Sequence changes in a minibinder against a lipocalin-like protein

The target was a lipocalin-like domain-containing protein from Flavobacteriaceae.

Target sequence: MKKLFLTSICILSLAACGSLDTKSQSGLKGDWIITKVSYPGSEYIKVTSFDMADSKCLEGSSWKFIPNNNKGTLSIAKTGCPSFSSPIVWTVTKEGNFTLKITEGEKAKRVTHGYFLKMRNQSESSFQLIDNVEVGGKNVEVVYQFQKI

Starting binder sequence: MINFFKDSPKFKEFVAVFDEDLIELLEEDDSDKLTVEFSSSNGKYRISFYVNDELYIEFHISSKSQFEEIMKSAKKLQ

Predicted starting complex, target first:
Amino acid sequence: MKKLFLTSICILSLAACGSLDTKSQSGLKGDWIITKVSYPGSEYIKVTSFDMADSKCLEGSSWKFIPNNNKGTLSIAKTGCPSFSSPIVWTVTKEGNFTLKITEGEKAKRVTHGYFLKMRNQSESSFQLIDNVEVGGKNVEVVYQFQKI
Amino acid sequence: MINFFKDSPKFKEFVAVFDEDLIELLEEDDSDKLTVEFSSSNGKYRISFYVNDELYIEFHISSKSQFEEIMKSAKKLQ
Repeated sequence: MKKLFLTSICILSLAACGSLDTKSQSGLKGDWIITKVSYPGSEYIKVTSFDMADSKCLEGSSWKFIPNNNKGTLSIAKTGCPSFSSPIVWTVTKEGNFTLKITEGEKAKRVTHGYFLKMRNQSESSFQLIDNVEVGGKNVEVVYQFQKI
Repeated sequence: MINFFKDSPKFKEFVAVFDEDLIELLEEDDSDKLTVEFSSSNGKYRISFYVNDELYIEFHISSKSQFEEIMKSAKKLQ
């Protein structure tokens, strides 16, 4: 194997897209549930989450995070919603960015998209993921409230 | 649509935020070209990673300010 892209790659901090936050990632270890999906100031909007379901379908969803290898699982089983279960891959940065890939049980080369969110208010038992969308020139937050099981 | 080719220090750290498997591919594979594309349409923002001109992975970003921040950071790697 050769690495002839070989213009120098340097491990230095980035101003806006920094290194992974190992401490924050370790704090997510375990099993979690989304207890609430909210839209502060915009209660009547409809949002599709992660190209898979109405965002309200994520209420009650079960999430497992394994920080040792940045993997985990997601499961949706809410009545009236499509049921869905998948492995996930995720990261947290020192700037509070959260990345998510939903891999659908396959290793691999067939996952062609991911999602970039903000993480806020992390504690031992709770945190929030935030997706900021623009609707009609107005910023709208979609807030996923996580609680540890 | 803004296209650029990345051949700069620290690019590995930038990529690792998005996809750690891509780092392994770049270190161990005969693939020797990575292109990062920043694009927007209809209020949706995307960061797309191409390996040898084939789409490898695309990230969807809903926040314009977050997208611009990431793009500014990537431009510093040129």

All structures, and the effect of each sequence change, were inferred from computer predictions rather than measured.

The first step, Ile57Tyr + Ser62Arg in the binder, was predicted to be harmless but no better. On the fourth strand, Ile57 had rested against the target's Lys101 and Thr112, whereas tyrosine reached only Thr112. In the following loop, arginine replaced the serine's hydrogen bond to target Asp131 with a salt bridge and bonded to the backbone at target Thr48 and Glu134. Gains and losses may have cancelled as the binder shifted. The starting design remained the incumbent, the best design so far.

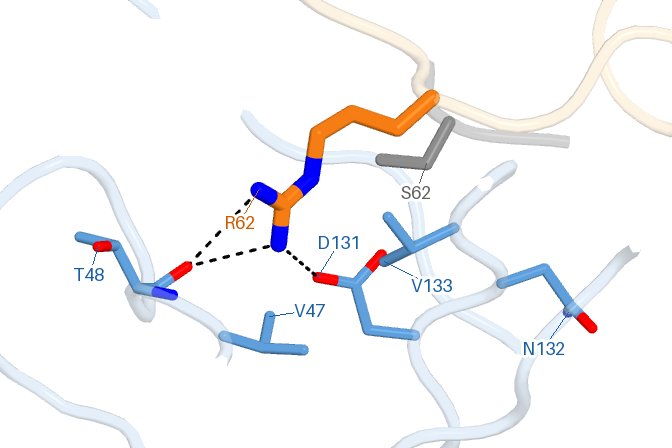
Ser62Arg near target Thr48, Asp131 and Val133, with the old side chain in gray, the new one in orange and target residues in blue. Dashes in these pictures mark polar contacts in a single prediction; the text counts only contacts that most of the models share.

Next came Ile61Phe, which was expected to hurt. Ile61, at the end of the fourth strand, had packed against the target's Phe116. With phenylalanine, the complex could not be modelled reliably. Both residues are hydrophobic, so the size and rigidity of the ring were the likelier problem. The isoleucine stayed.

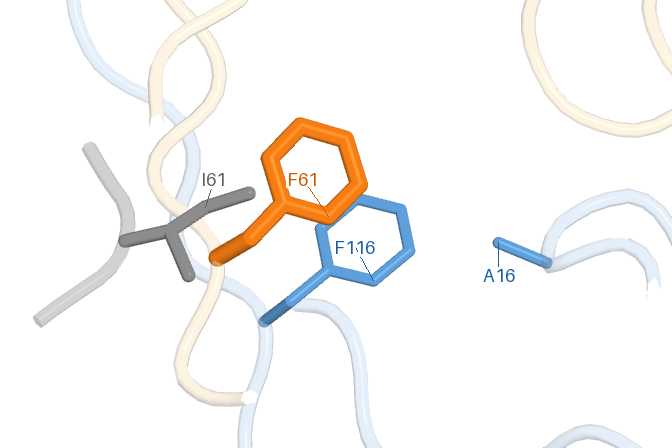
Ile61Phe with target Ala16 and Phe116.

Phe59Glu was predicted to be very harmful. The binder's Phe59, on the same strand, had lain against target Lys101, Gly114 and Tyr115, and no dependable binding arrangement emerged without it. Glycine leaves room for a ring to approach the backbone, and lysine offers a long hydrocarbon stem. A carboxylate probably suited that surface poorly, despite the positive charge nearby. The swap was discarded.

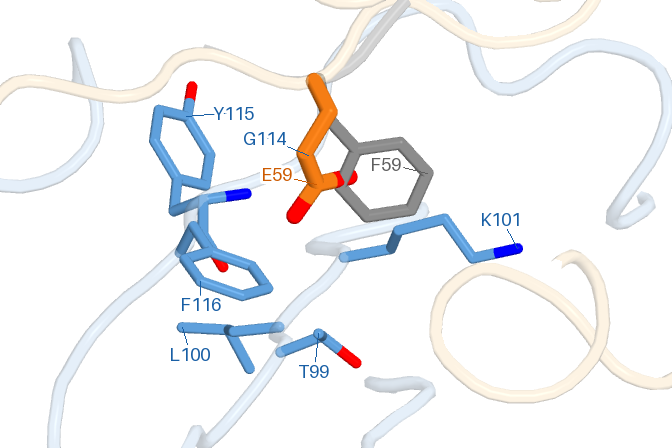
Phe59Glu with target Lys101, Gly114 and Tyr115.

Pro9Ala, in the binder's first helix, was expected to help. Neither residue touched the target consistently. The binder moved, bringing its Ser62 against target Asn132 while its Ser63 gave up a backbone hydrogen bond to that residue. These contacts did not explain the gain, although alanine generally suits a helix better than proline does. This design became the incumbent.

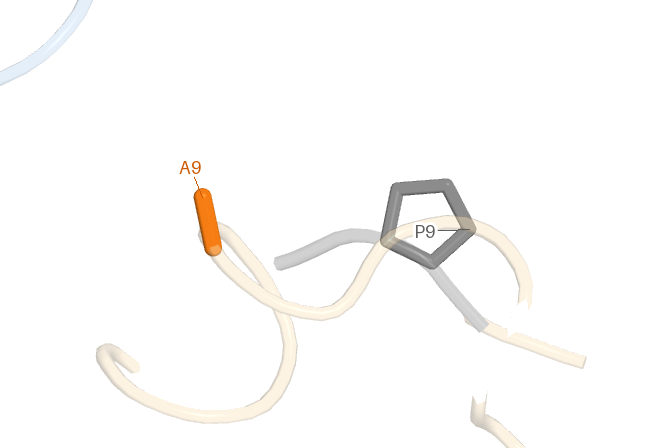
Pro9Ala, with the old binder laid onto the new pose and no target residue near enough to draw.

The pair Glu13Tyr + Tyr56Glu was predicted to be harmful. In the first helix, Glu13 had hydrogen-bonded to the backbone of target Gly18, and tyrosine bonded to that of Cys10 instead. On the fourth strand, Tyr56 had packed and bonded with target Arg110, whereas glutamate made a backbone hydrogen bond with Thr112. The binder also shifted, separating its Val17 from target Phe116 and its Ser62 from Asn132. The blame could not be divided, and neither swap was kept.

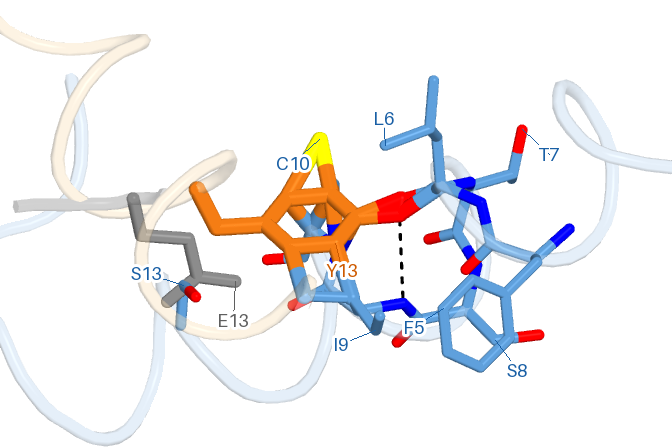
Glu13Tyr with target residues including Ile9, Cys10 and Ser13.

On its own, Glu13Tyr was also expected to hurt. The ring leaned on target Gly18 in place of the glutamate's hydrogen bond, and the binder was repositioned. This swap was thus enough to incur a penalty, perhaps because the site preferred a flexible, polar side chain. The incumbent stood.

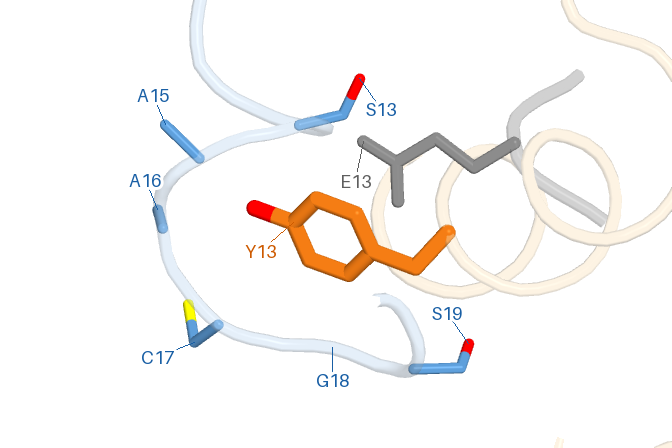
Glu13Tyr with target Cys17, Gly18 and Ser19.

A large loss was predicted for Asp19Tyr. Asp19, in the loop after the binder's first helix, had formed a salt bridge with target Lys101, and the variant yielded no trustworthy complex. Tyrosine removed the complementary charge and added bulk, either of which could have disturbed the site. Aspartate was retained.

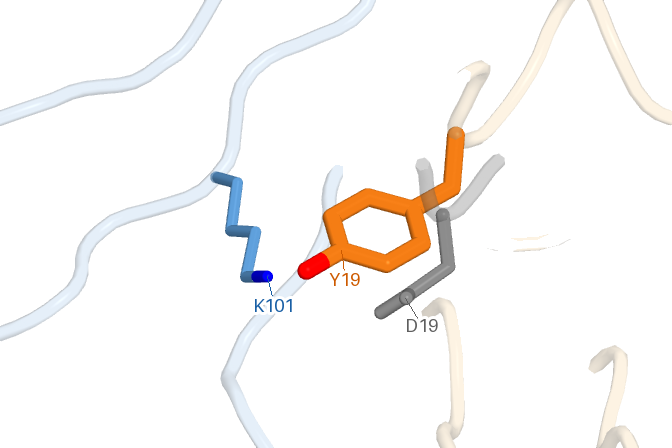
Asp19Tyr with target Lys101.

Phe59Trp was predicted to be harmful. Tryptophan kept the phenylalanine's contacts with target Lys101, Gly114 and Tyr115 and extended to Thr99 and Phe116. The binder was displaced, however: its Val17 left target Phe116, and its Phe18 lost a backbone hydrogen bond to Lys101. The larger ring apparently made room at its neighbors' expense, and it was not adopted.

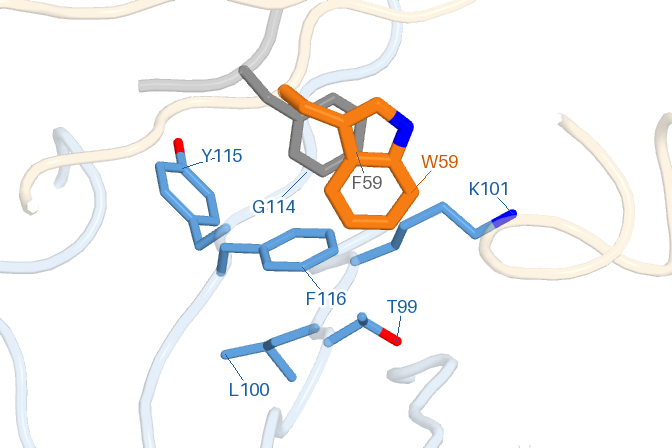
Phe59Trp with target Thr99, Lys101, Gly114, Tyr115 and Phe116.

The following step, Glu13Leu, was expected to hurt. Leucine only grazed target Gly18, where glutamate had made a hydrogen bond, and the binder's Val17 slipped off target Phe116. Leucine is comfortable in helices, so its nonpolar character seemed the more plausible drawback. The incumbent was unchanged.

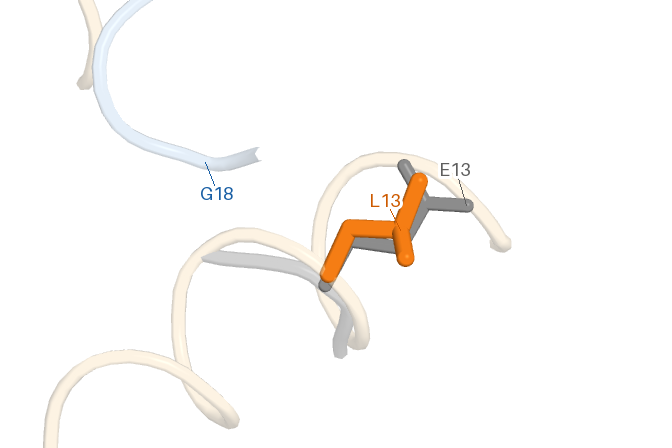
Glu13Leu near target Gly18, with the old binder laid onto the new pose.

Phe59Asp was predicted to do severe harm. As with glutamate, the ring that had covered target Lys101, Gly114 and Tyr115 was gone, and no credible complex was obtained. With both acids and a larger aromatic faring worse, the site appeared selective for size as well as hydrophobicity. Phe59 stayed.

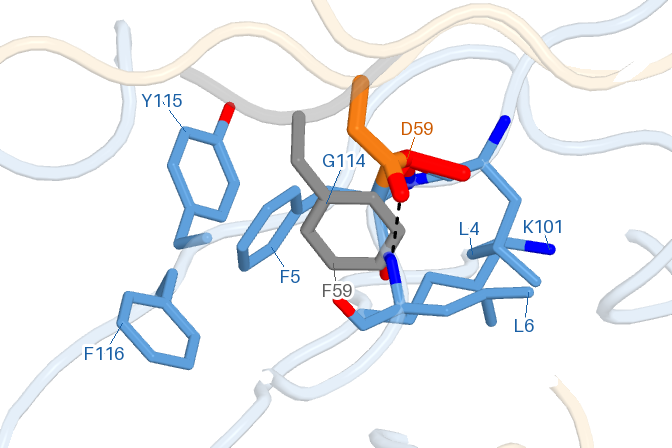
Phe59Asp with target Lys101, Gly114 and Tyr115.

Leu55Phe was predicted to be helpful. On the fourth strand, leucine had merely brushed target Arg110, whereas phenylalanine packed against Thr112. The binder resettled, and its Ser62 exchanged hydrogen bonds with target Asp131 and the Asn132 backbone for bonds to the Phe116 backbone and packing against Leu117. The benefit could have come from the ring, from the extended backbone pairing, or from both. The swap was carried forward.

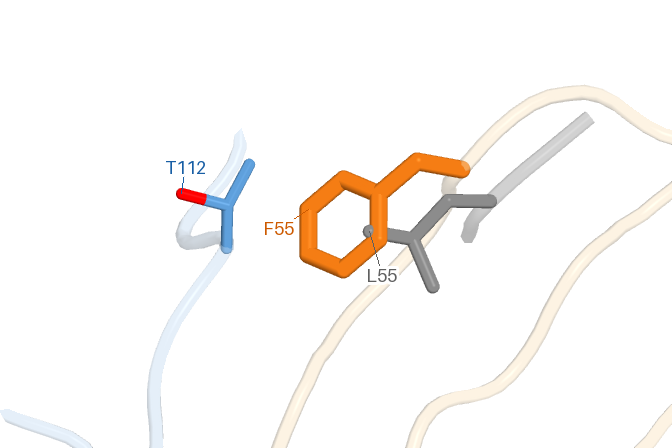
Leu55Phe with target Thr112.

Ser62Ala was expected to help. Alanine gave up the hydroxyl's bond to the backbone of target Phe116, but preserved the main-chain bonds to Phe116 and Asn132 and the packing against Leu117 and Asp131. Elsewhere, the binder's Gln66 came to rest on target Phe116 as Val17 left it. The hydroxyl was evidently dispensable, and a methyl group may have been cheaper to bury beside leucine. The alanine variant became the incumbent.

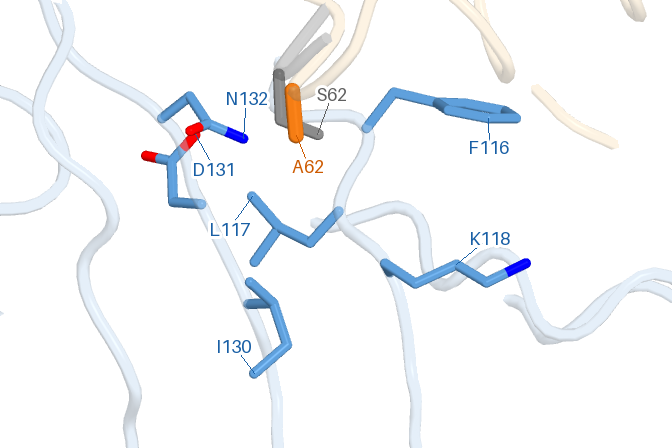
Ser62Ala with target Phe116, Leu117, Asp131 and Asn132.

Val17Ile, in the first helix, was predicted to be neutral. Isoleucine retained the valine's backbone hydrogen bonds to target Thr91 and Thr99 and its packing on Thr93, while touching Ser19 instead of Leu20. The extra carbon seemed to be accommodated without adding anything, so valine remained.

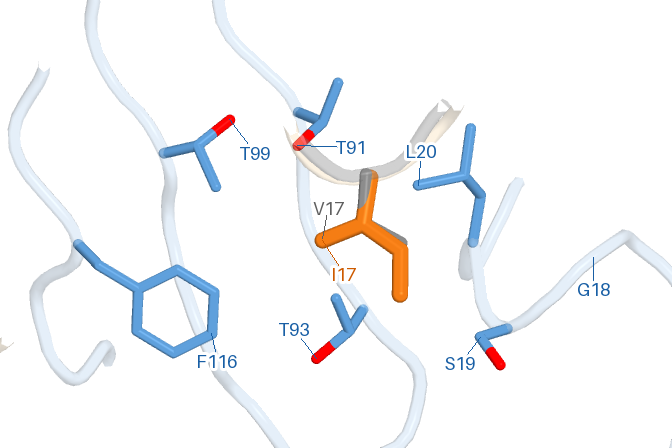
Val17Ile with target Ser19, Leu20, Thr91, Thr93 and Thr99.

Little change was expected from Tyr56His + His60Lys, both on the fourth strand. Histidine at 56 lost the tyrosine's hold on target Arg110 and only skimmed Lys109, Val111 and Thr112. Lysine at 60 kept the backbone pairing with target Gly114 and Phe116, turned a hydrogen bond with Asp131 into a salt bridge, and bonded to the Asn132 backbone, but no longer packed on Tyr115. The binder's Asp21 also reached target Lys109. New polar contacts may simply have offset lost packing, and the pair was set aside.

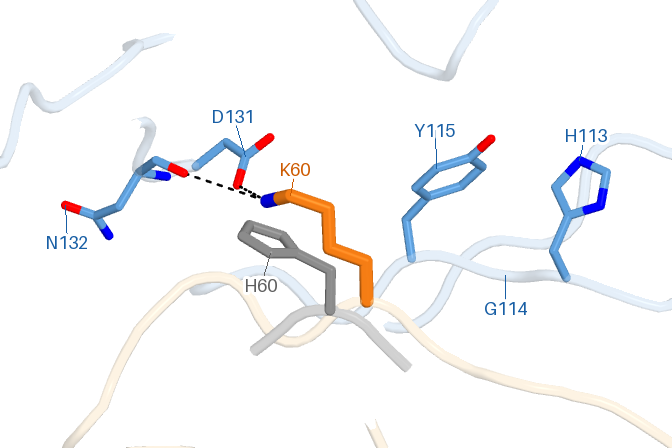
His60Lys with target Gly114, Tyr115, Asp131 and Asn132.

Glu58Asp + Ser73Lys was predicted to be helpful. On the fourth strand, aspartate maintained the glutamate's backbone pairing with target Thr112 and Gly114 and added a hydrogen bond to His113. In the third helix, where serine had made no lasting contact, lysine formed a salt bridge with target Glu95. Each added a plausible polar interaction without disturbing the strand pairing, but neither was tested alone. Both entered the incumbent.

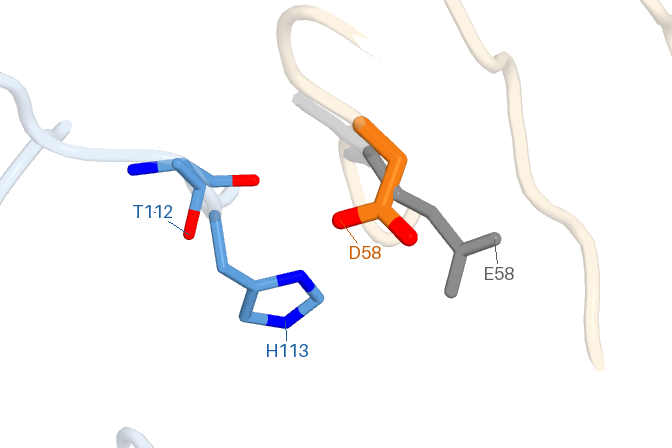
Glu58Asp with target Thr112 and His113.

Ile57Ser was expected to hurt. Serine still touched target Thr112, as isoleucine had, and the binder's Asp58 gained packing against His113, so the contacts gave no clear explanation. Lost hydrophobic bulk or weaker support for the strand may have been responsible, consistent with the earlier tolerance of tyrosine in a paired swap. Isoleucine was kept.

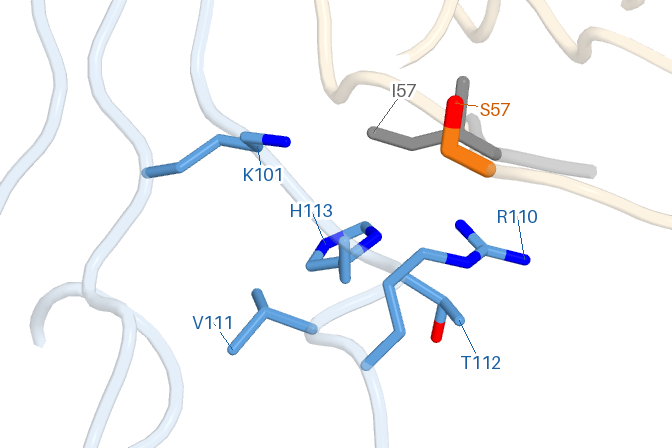
Ile57Ser with target Lys101, Thr112 and His113.

Lys44Arg, on the binder's third strand, was predicted to be harmless. Lysine had lain against target Glu134, while arginine found no persistent partner. That contact presumably contributed little, and the incumbent was left as it was.

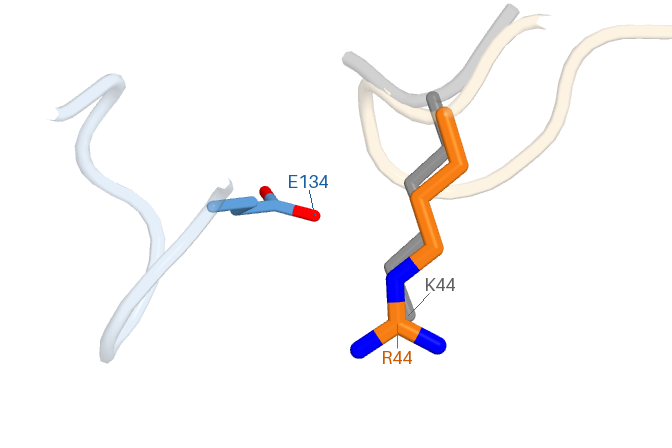
Lys44Arg with target Glu134.

Glu13Arg was expected to make no real difference. In this incumbent, Glu13 made a backbone hydrogen bond to target Ser19, whereas arginine packed against Gly18. Tolerance of the opposite charge suggested that a long, polar side chain mattered more than an acid, although tyrosine and leucine had been tried in an earlier design. Glutamate stayed.

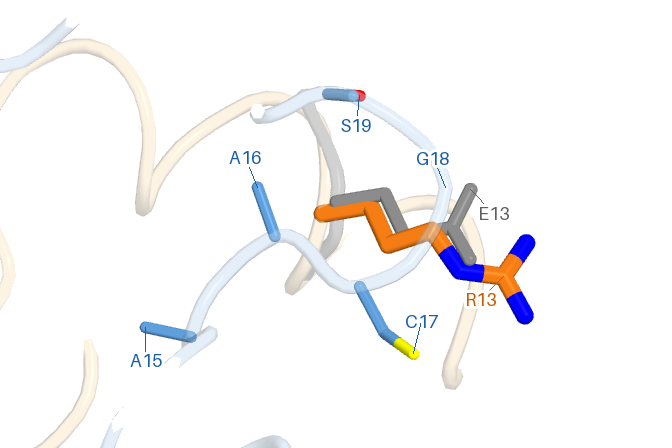
Glu13Arg with target Gly18 and Ser19.

The best design overall carried Pro9Ala + Leu55Phe + Glu58Asp + Ser62Ala + Ser73Lys. It was predicted to be far better than the start, with a confidently modelled interface.

Final binder sequence: MINFFKDSAKFKEFVAVFDEDLIELLEEDDSDKLTVEFSSSNGKYRISFYVNDEFYIDFHIASKSQFEEIMKKAKKLQ

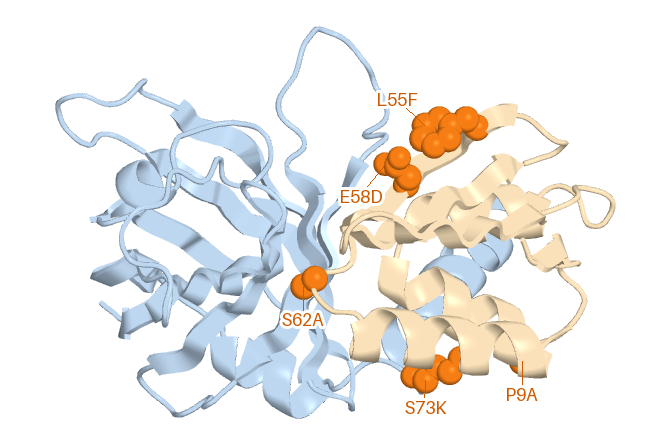
The final complex, with the target in pale blue, the binder in pale orange and side chains that differ from the start as orange spheres.

The predictions favored a binder that paired its backbone, through positions 58, 60 and 62, with target Thr112, Gly114 and Phe116, and supported that pairing with well-fitted hydrophobic side chains. Phenylalanine suited position 59, against target Lys101, Gly114 and Tyr115, and position 55, against Thr112. Isoleucine suited 57 and 61, and alanine suited 62. The binder's Phe18, Gln66 and Ile70 joined Ile61 around target Phe116, though they were never varied, and either valine or isoleucine served at 17.

Around this core, the predictions favored aspartate at 19 opposite target Lys101, a long polar residue at 13, and alanine over proline at 9. Aspartate at 58 and lysine at 73, facing target His113 and Glu95, were favored as a pair. The changes to avoid were acids at 59, larger rings at 59 or 61, serine at 57, tyrosine at 19, and tyrosine or leucine at 13. Extra contacts alone did not ensure better predicted binding, particularly when a larger side chain displaced its neighbors.